Researcher: How does a very polar, highly charged minibinder hold on to a site where aromatic rings and leucines lie among arginines, a glutamate and small polar side chains? The target is a GLPGLI family protein from Lutibacter, possibly a single domain of it, and the binder has 93 residues.

Target sequence: MKKTLLIITLFIGLANVNAQKMVGYITVNNGFLGKEGVFMTTVRYCNFSEDYMTRKQEQTQALISFNKFLKEKYGVTDPRTREILWSELKLEKYTKPGWDTAKEYTELSRKVTIISSEEFKFDLEE

Starting binder: SELDELKDELDDLVNQAIQLLPMIIMLFGDDDTGEPKKIVKEIIEEAKEVVEESDDDDDDKKKLKKVIKKFKEKIEKLKNFLKSKMDDDDDDD

Modeller: Every structure and outcome here is a computational prediction, and none comes from an experiment. The binder's first two helices meet a site built from target helices, strands and loops. Each mutant is compared with the template, meaning the best design so far.

Researcher: Val14, in the binder's first helix, rests against the target's loop residue Leu33. What does Val14Gly do?

Modeller: Predicted affinity is lower, and the mutant has no reliable placement on the target. Glycine removes the side chain that meets Leu33 and also tends to loosen a helix, so either effect could be responsible.

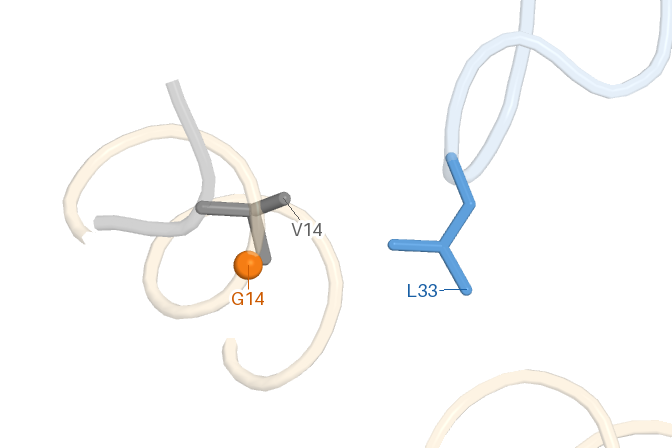
Val14Gly, with the old side chain in gray, the new residue in orange and target Leu33 in blue. These views use one predicted model apiece and draw its polar contacts as dashes; some don't hold up in repeat predictions, and the text doesn't count them.

Researcher: One turn along, binder Ile18 touches Ala102 in a target helix. How does Ile18Arg fare?

Modeller: It brings a large predicted loss, with no dependable bound structure. A long, charged side chain probably fits poorly where a compact hydrocarbon meets the alanine's methyl group.

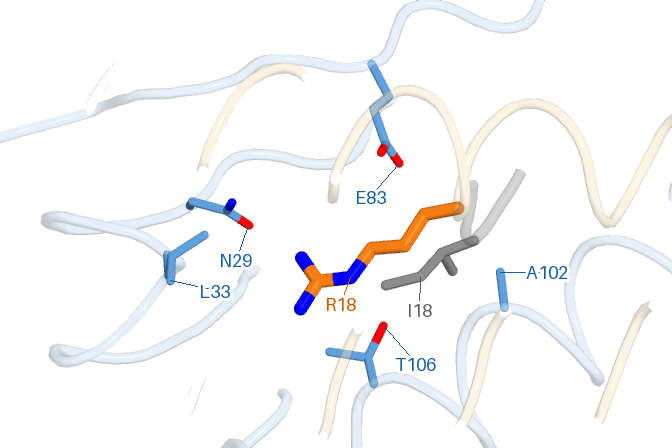
Ile18Arg among target Asn29, Leu33, Glu83, Ala102 and Thr106.

Researcher: Binder Asp11, also in the first helix, lies against target Phe32 and Leu33 and hydrogen bonds to the Leu33 backbone. What about Asp11His?

Modeller: That is computed to be unfavorable, and the binding geometry becomes uncertain. A carboxylate is a good acceptor for a backbone NH, and the bulkier imidazole may not reproduce that bond.

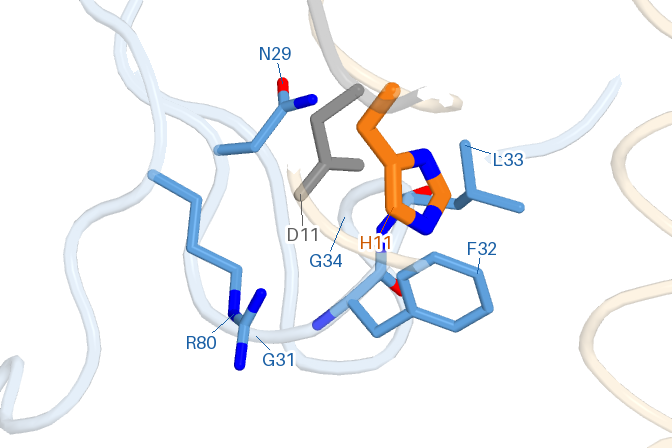
Asp11His beside target Phe32, Leu33 and Arg80.

Researcher: Asn15, in the same binder helix, only grazes Asn29 on a target strand. What happens with Asn15Ile?

Modeller: The predicted effect is negative, and no clear docking emerges. So faint a contact explains little, though a branched hydrocarbon may be a poor neighbor for this polar strand.

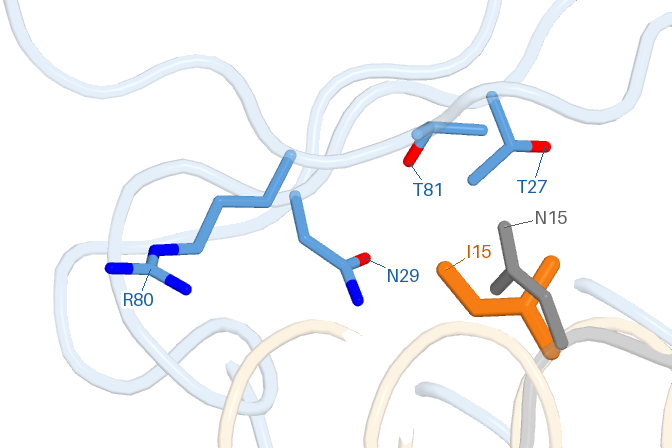
Asn15Ile with target Thr27, Asn29, Arg80 and Thr81.

Researcher: Back at binder Asp11, with its hold on the target's Phe32 and Leu33, what does Asp11Met give?

Modeller: A predicted loss, without a trustworthy model of the complex. Methionine offers nonpolar surface but cannot match the aspartate's hydrogen bonding. Taken with histidine, it suggests that the carboxylate itself matters here.

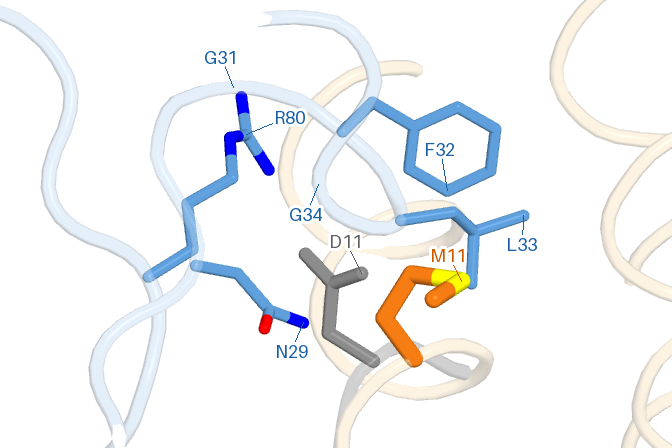
Asp11Met near target Asn29, Phe32, Leu33 and Arg80.

Researcher: Binder Met26, late in the first helix, leans on target Tyr94. How does Met26Asp compare?

Modeller: It is predicted to be severely damaging, and the binder finds no convincing position. The likely cause is trading a flexible, nonpolar partner for the ring for a short, charged group that prefers water.

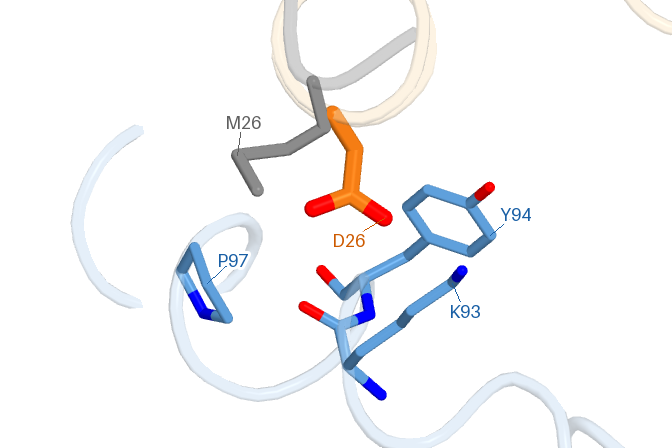
Met26Asp alongside target Lys93, Tyr94 and Pro97.

Researcher: Near the other end of that helix, binder Lys7 lies along target Phe32. What about Lys7Leu?

Modeller: Predicted affinity is much lower, with the bound arrangement unresolved. Leucine might seem a natural partner for phenylalanine, but lysine reaches farther and can offer a ring both methylene groups and a positive charge. Either feature may be missed.

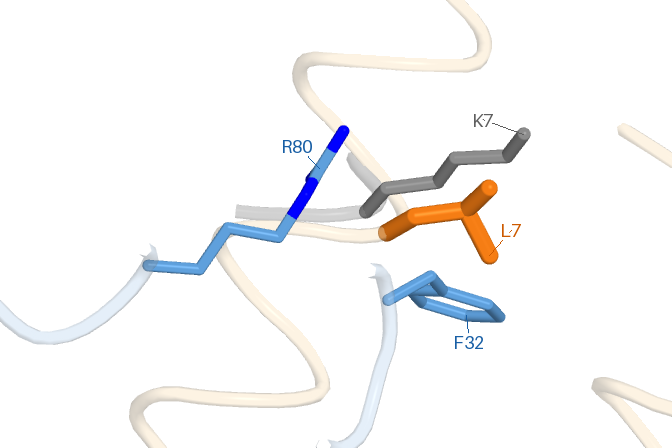
Lys7Leu with target Phe32 and Arg80.

Researcher: Leu21, in the binder's first helix, contacts Tyr105 on the target helix. What does Leu21Tyr do?

Modeller: The substitution is computed to be unfavorable and yields no well-defined complex. Two tyrosines can stack, but a rigid ring may not fit the space that leucine fills.

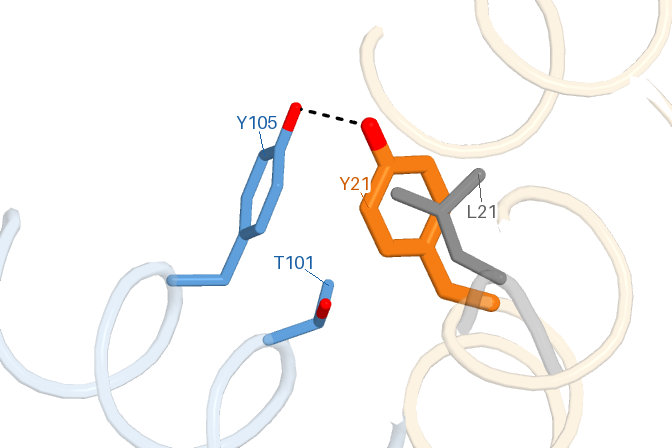
Leu21Tyr next to target Thr101 and Tyr105.

Researcher: Binder Asp4, early in the first helix, has no consistent contact with the target. And Asp4Glu?

Modeller: It is predicted to be tolerated, with essentially no change. Glutamate makes no lasting contact either and keeps the same charge, which probably explains the indifference. The starting design remains the template.

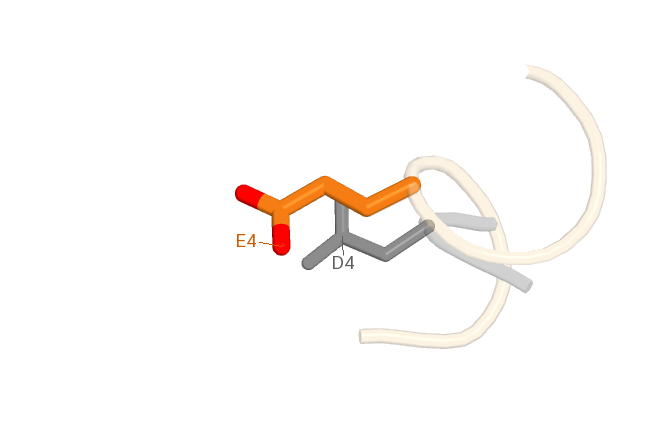
Asp4Glu, with no target residue near enough to be drawn.

Researcher: In the binder's second helix, Ile44 sits against target Tyr105 and Leu108. How does Ile44Gln turn out?

Modeller: The predicted effect is strongly negative, and the binder cannot be placed with confidence. An amide is presumably a poor replacement for hydrocarbon against a ring and a leucine.

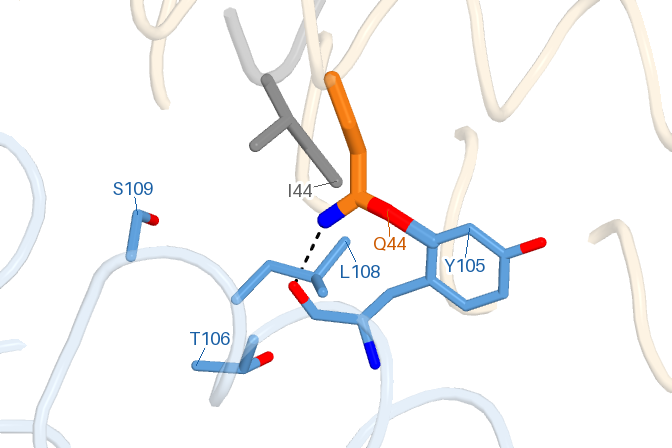
Ile44Gln facing target Tyr105, Thr106, Leu108 and Ser109.

Researcher: And Ile44Lys, replacing that same partner of target Tyr105 and Leu108?

Modeller: Again there is a large predicted loss and no settled binding mode. Lysine's methylene groups apparently cannot stand in for isoleucine. Both mutants suggest that this patch disfavors a polar tip, whether neutral or charged.

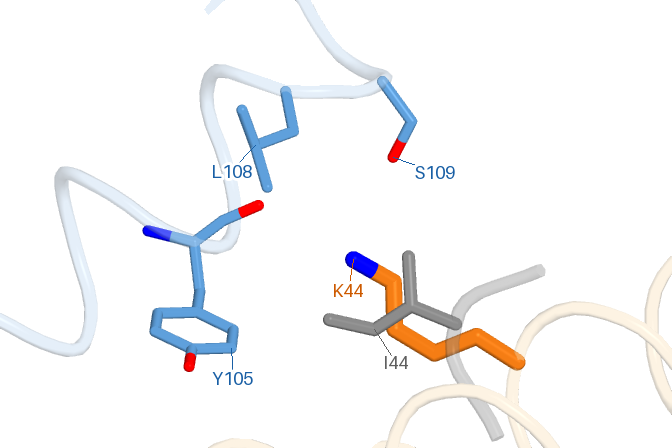
Ile44Lys facing target Tyr105, Leu108 and Ser109.

Researcher: Binder Asp30 lies in the loop after the first helix and makes no persistent target contact. What does Asp30Pro do?

Modeller: Predicted affinity is much higher, and this mutant becomes the template. Pro30 now rests on target Tyr94, and binder Ile25 gains contact with target Gly98. Meanwhile, binder Met26 leaves Tyr94 and binder Ile18 leaves target Ala102. Proline's ring pairs well with aromatic side chains, and its restricted backbone may steady the loop. The benefit could come from either property or from the wider rearrangement.

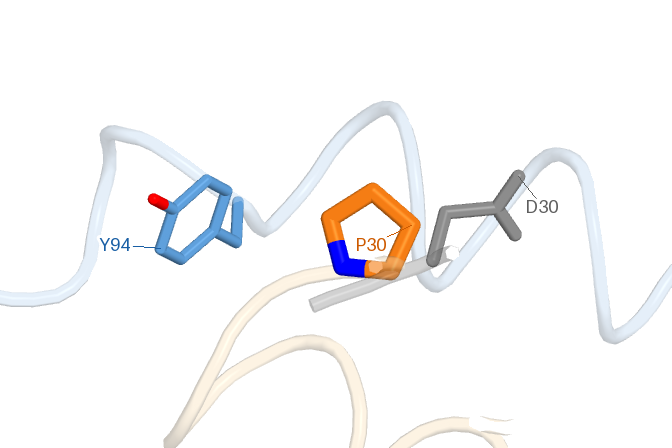
Asp30Pro with target Tyr94.

Researcher: In this template, Gln19 of the binder's first helix touches Glu83 on a target strand. What about Gln19Asn?

Modeller: Predicted affinity is about the same, so Gln19 stays. Asparagine still reaches Glu83, which suggests that the contact can accommodate an amide side chain one methylene shorter.

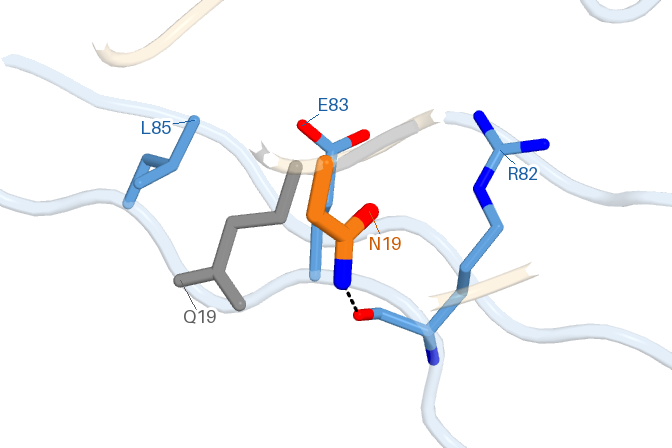
Gln19Asn beside target Arg82, Glu83 and Leu85.

Researcher: Lys37, in the binder's second helix, lies against target Tyr105 in the template. How does Lys37His fare?

Modeller: It is computed to be highly unfavorable. His37 only brushes Tyr105, and the first helix's contacts shift. Binder Ile25 loses target Gly98 and Thr101, binder Met26 moves from target Thr95 to Tyr94, and binder Leu21 picks up target Ala102. Histidine may lack the reach or steady positive charge that keeps lysine on the ring.

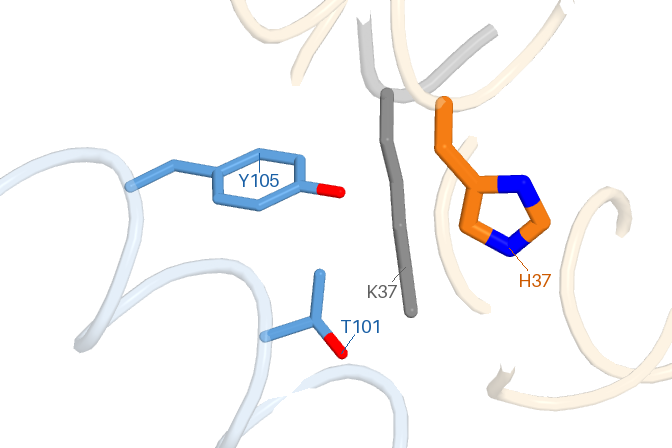
Lys37His near target Thr101 and Tyr105.

Researcher: What if Lys37Ala replaces that same lysine beside target Tyr105?

Modeller: Predicted affinity is far lower, and no reliable complex emerges. Alanine suits a helix well, so the missing long, cationic side chain is the likelier cause, consistent with the histidine result.

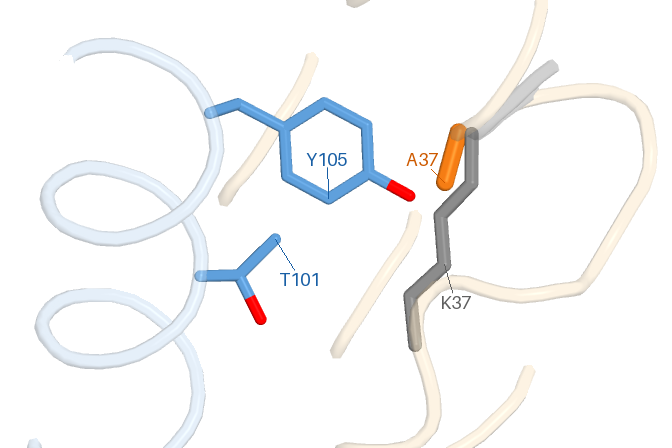
Lys37Ala near target Thr101 and Tyr105.

Researcher: Ile25, in the binder's first helix, nestles against target Pro97, Gly98 and Thr101. What does Ile25Leu give?

Modeller: A large predicted loss, although the two residues are isomers. Leu25 keeps only Thr101 of those partners. Binder Met26 loses target Thr95, and binder Pro30 loses target Tyr94. New contacts, from binder Leu10 to target Phe32 and Leu33 and from binder Ile18 to target Ala102, do not compensate. Moving the branch point seems to change how the whole helix sits.

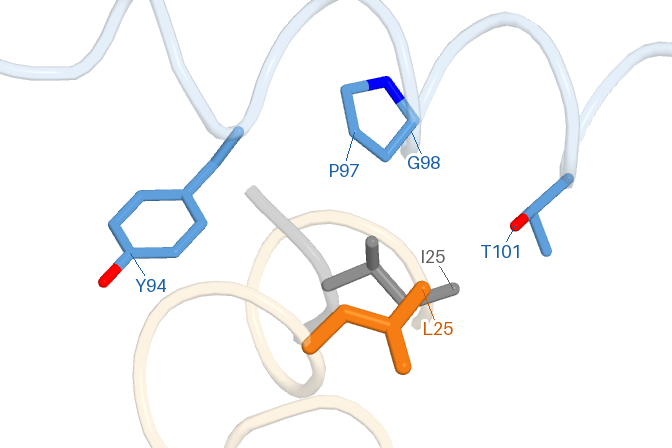
Ile25Leu among target Tyr94, Pro97, Gly98 and Thr101.

Researcher: Lys48, in the binder's second helix, contacts target Ser109. What happens with Lys48His?

Modeller: It is predicted to be strongly advantageous and joins Pro30 in the template. His48 still touches Ser109, with no contacts gained or lost elsewhere, so the contacts do not explain the result. A compact, mostly neutral ring might sit more comfortably than lysine near target Arg110, but that is conjecture.

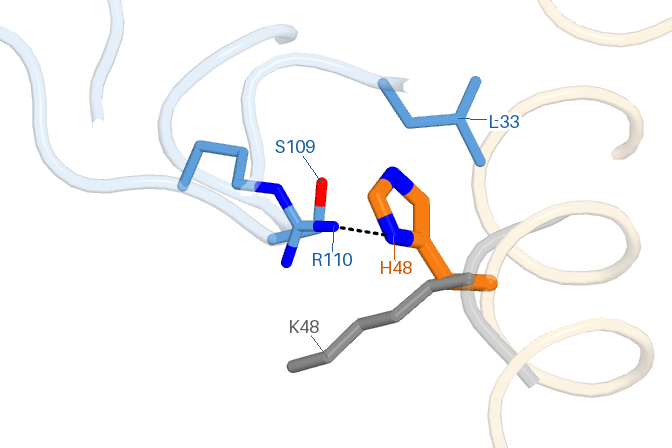
Lys48His with target Leu33, Ser109 and Arg110.

Researcher: Which design is best overall?

Modeller: Asp30Pro+Lys48His, which has much higher predicted affinity than the starting design and a confidently modelled interface.

Final binder: SELDELKDELDDLVNQAIQLLPMIIMLFGPDDTGEPKKIVKEIIEEAHEVVEESDDDDDDKKKLKKVIKKFKEKIEKLKNFLKSKMDDDDDDD

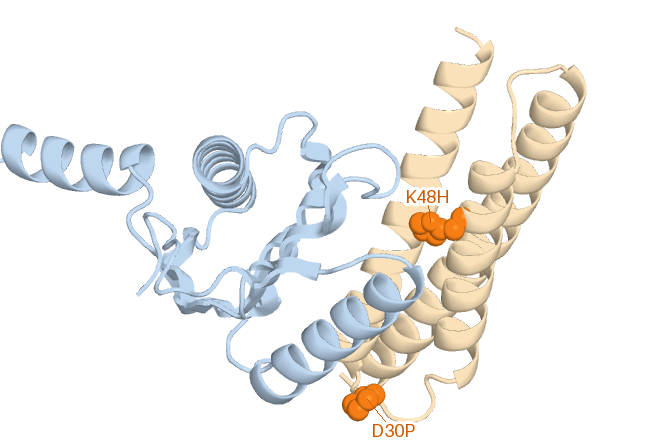
The whole final complex, with the target in pale blue, the binder in pale orange and the Asp30Pro+Lys48His side chains as orange spheres.

Researcher: What does this target want from a binder, then?

Modeller: At the target's Phe32 and Leu33 loop, the predictions favor the binder's long Lys7, nonpolar Val14 and acidic Asp11. In the final model, that carboxylate bonds to the Leu33 backbone and forms a salt bridge with target Arg80, while binder Asn15 hydrogen bonds to target Asn29.

Along the target's helical surface, they favor closely fitted hydrocarbons, with binder Ile25 over target Pro97, Gly98 and Thr101, and binder Leu21 and Ile44 around target Tyr105. They also favor lysine at binder position 37 against that ring, proline at 30 against target Tyr94, and histidine at 48 beside target Ser109. Binder positions 4 and 19 each accept a conservative substitution.

The predictions argue against putting charge at binder positions 18 and 26, a polar tip at 44, a larger ring at 21 or glycine at 14, and against shortening Lys37. Hydrophobicity alone is a poor guide, since nonpolar replacements at 7, 11 and 15 all lower predicted affinity, and position 25 favors the particular shape of isoleucine over leucine.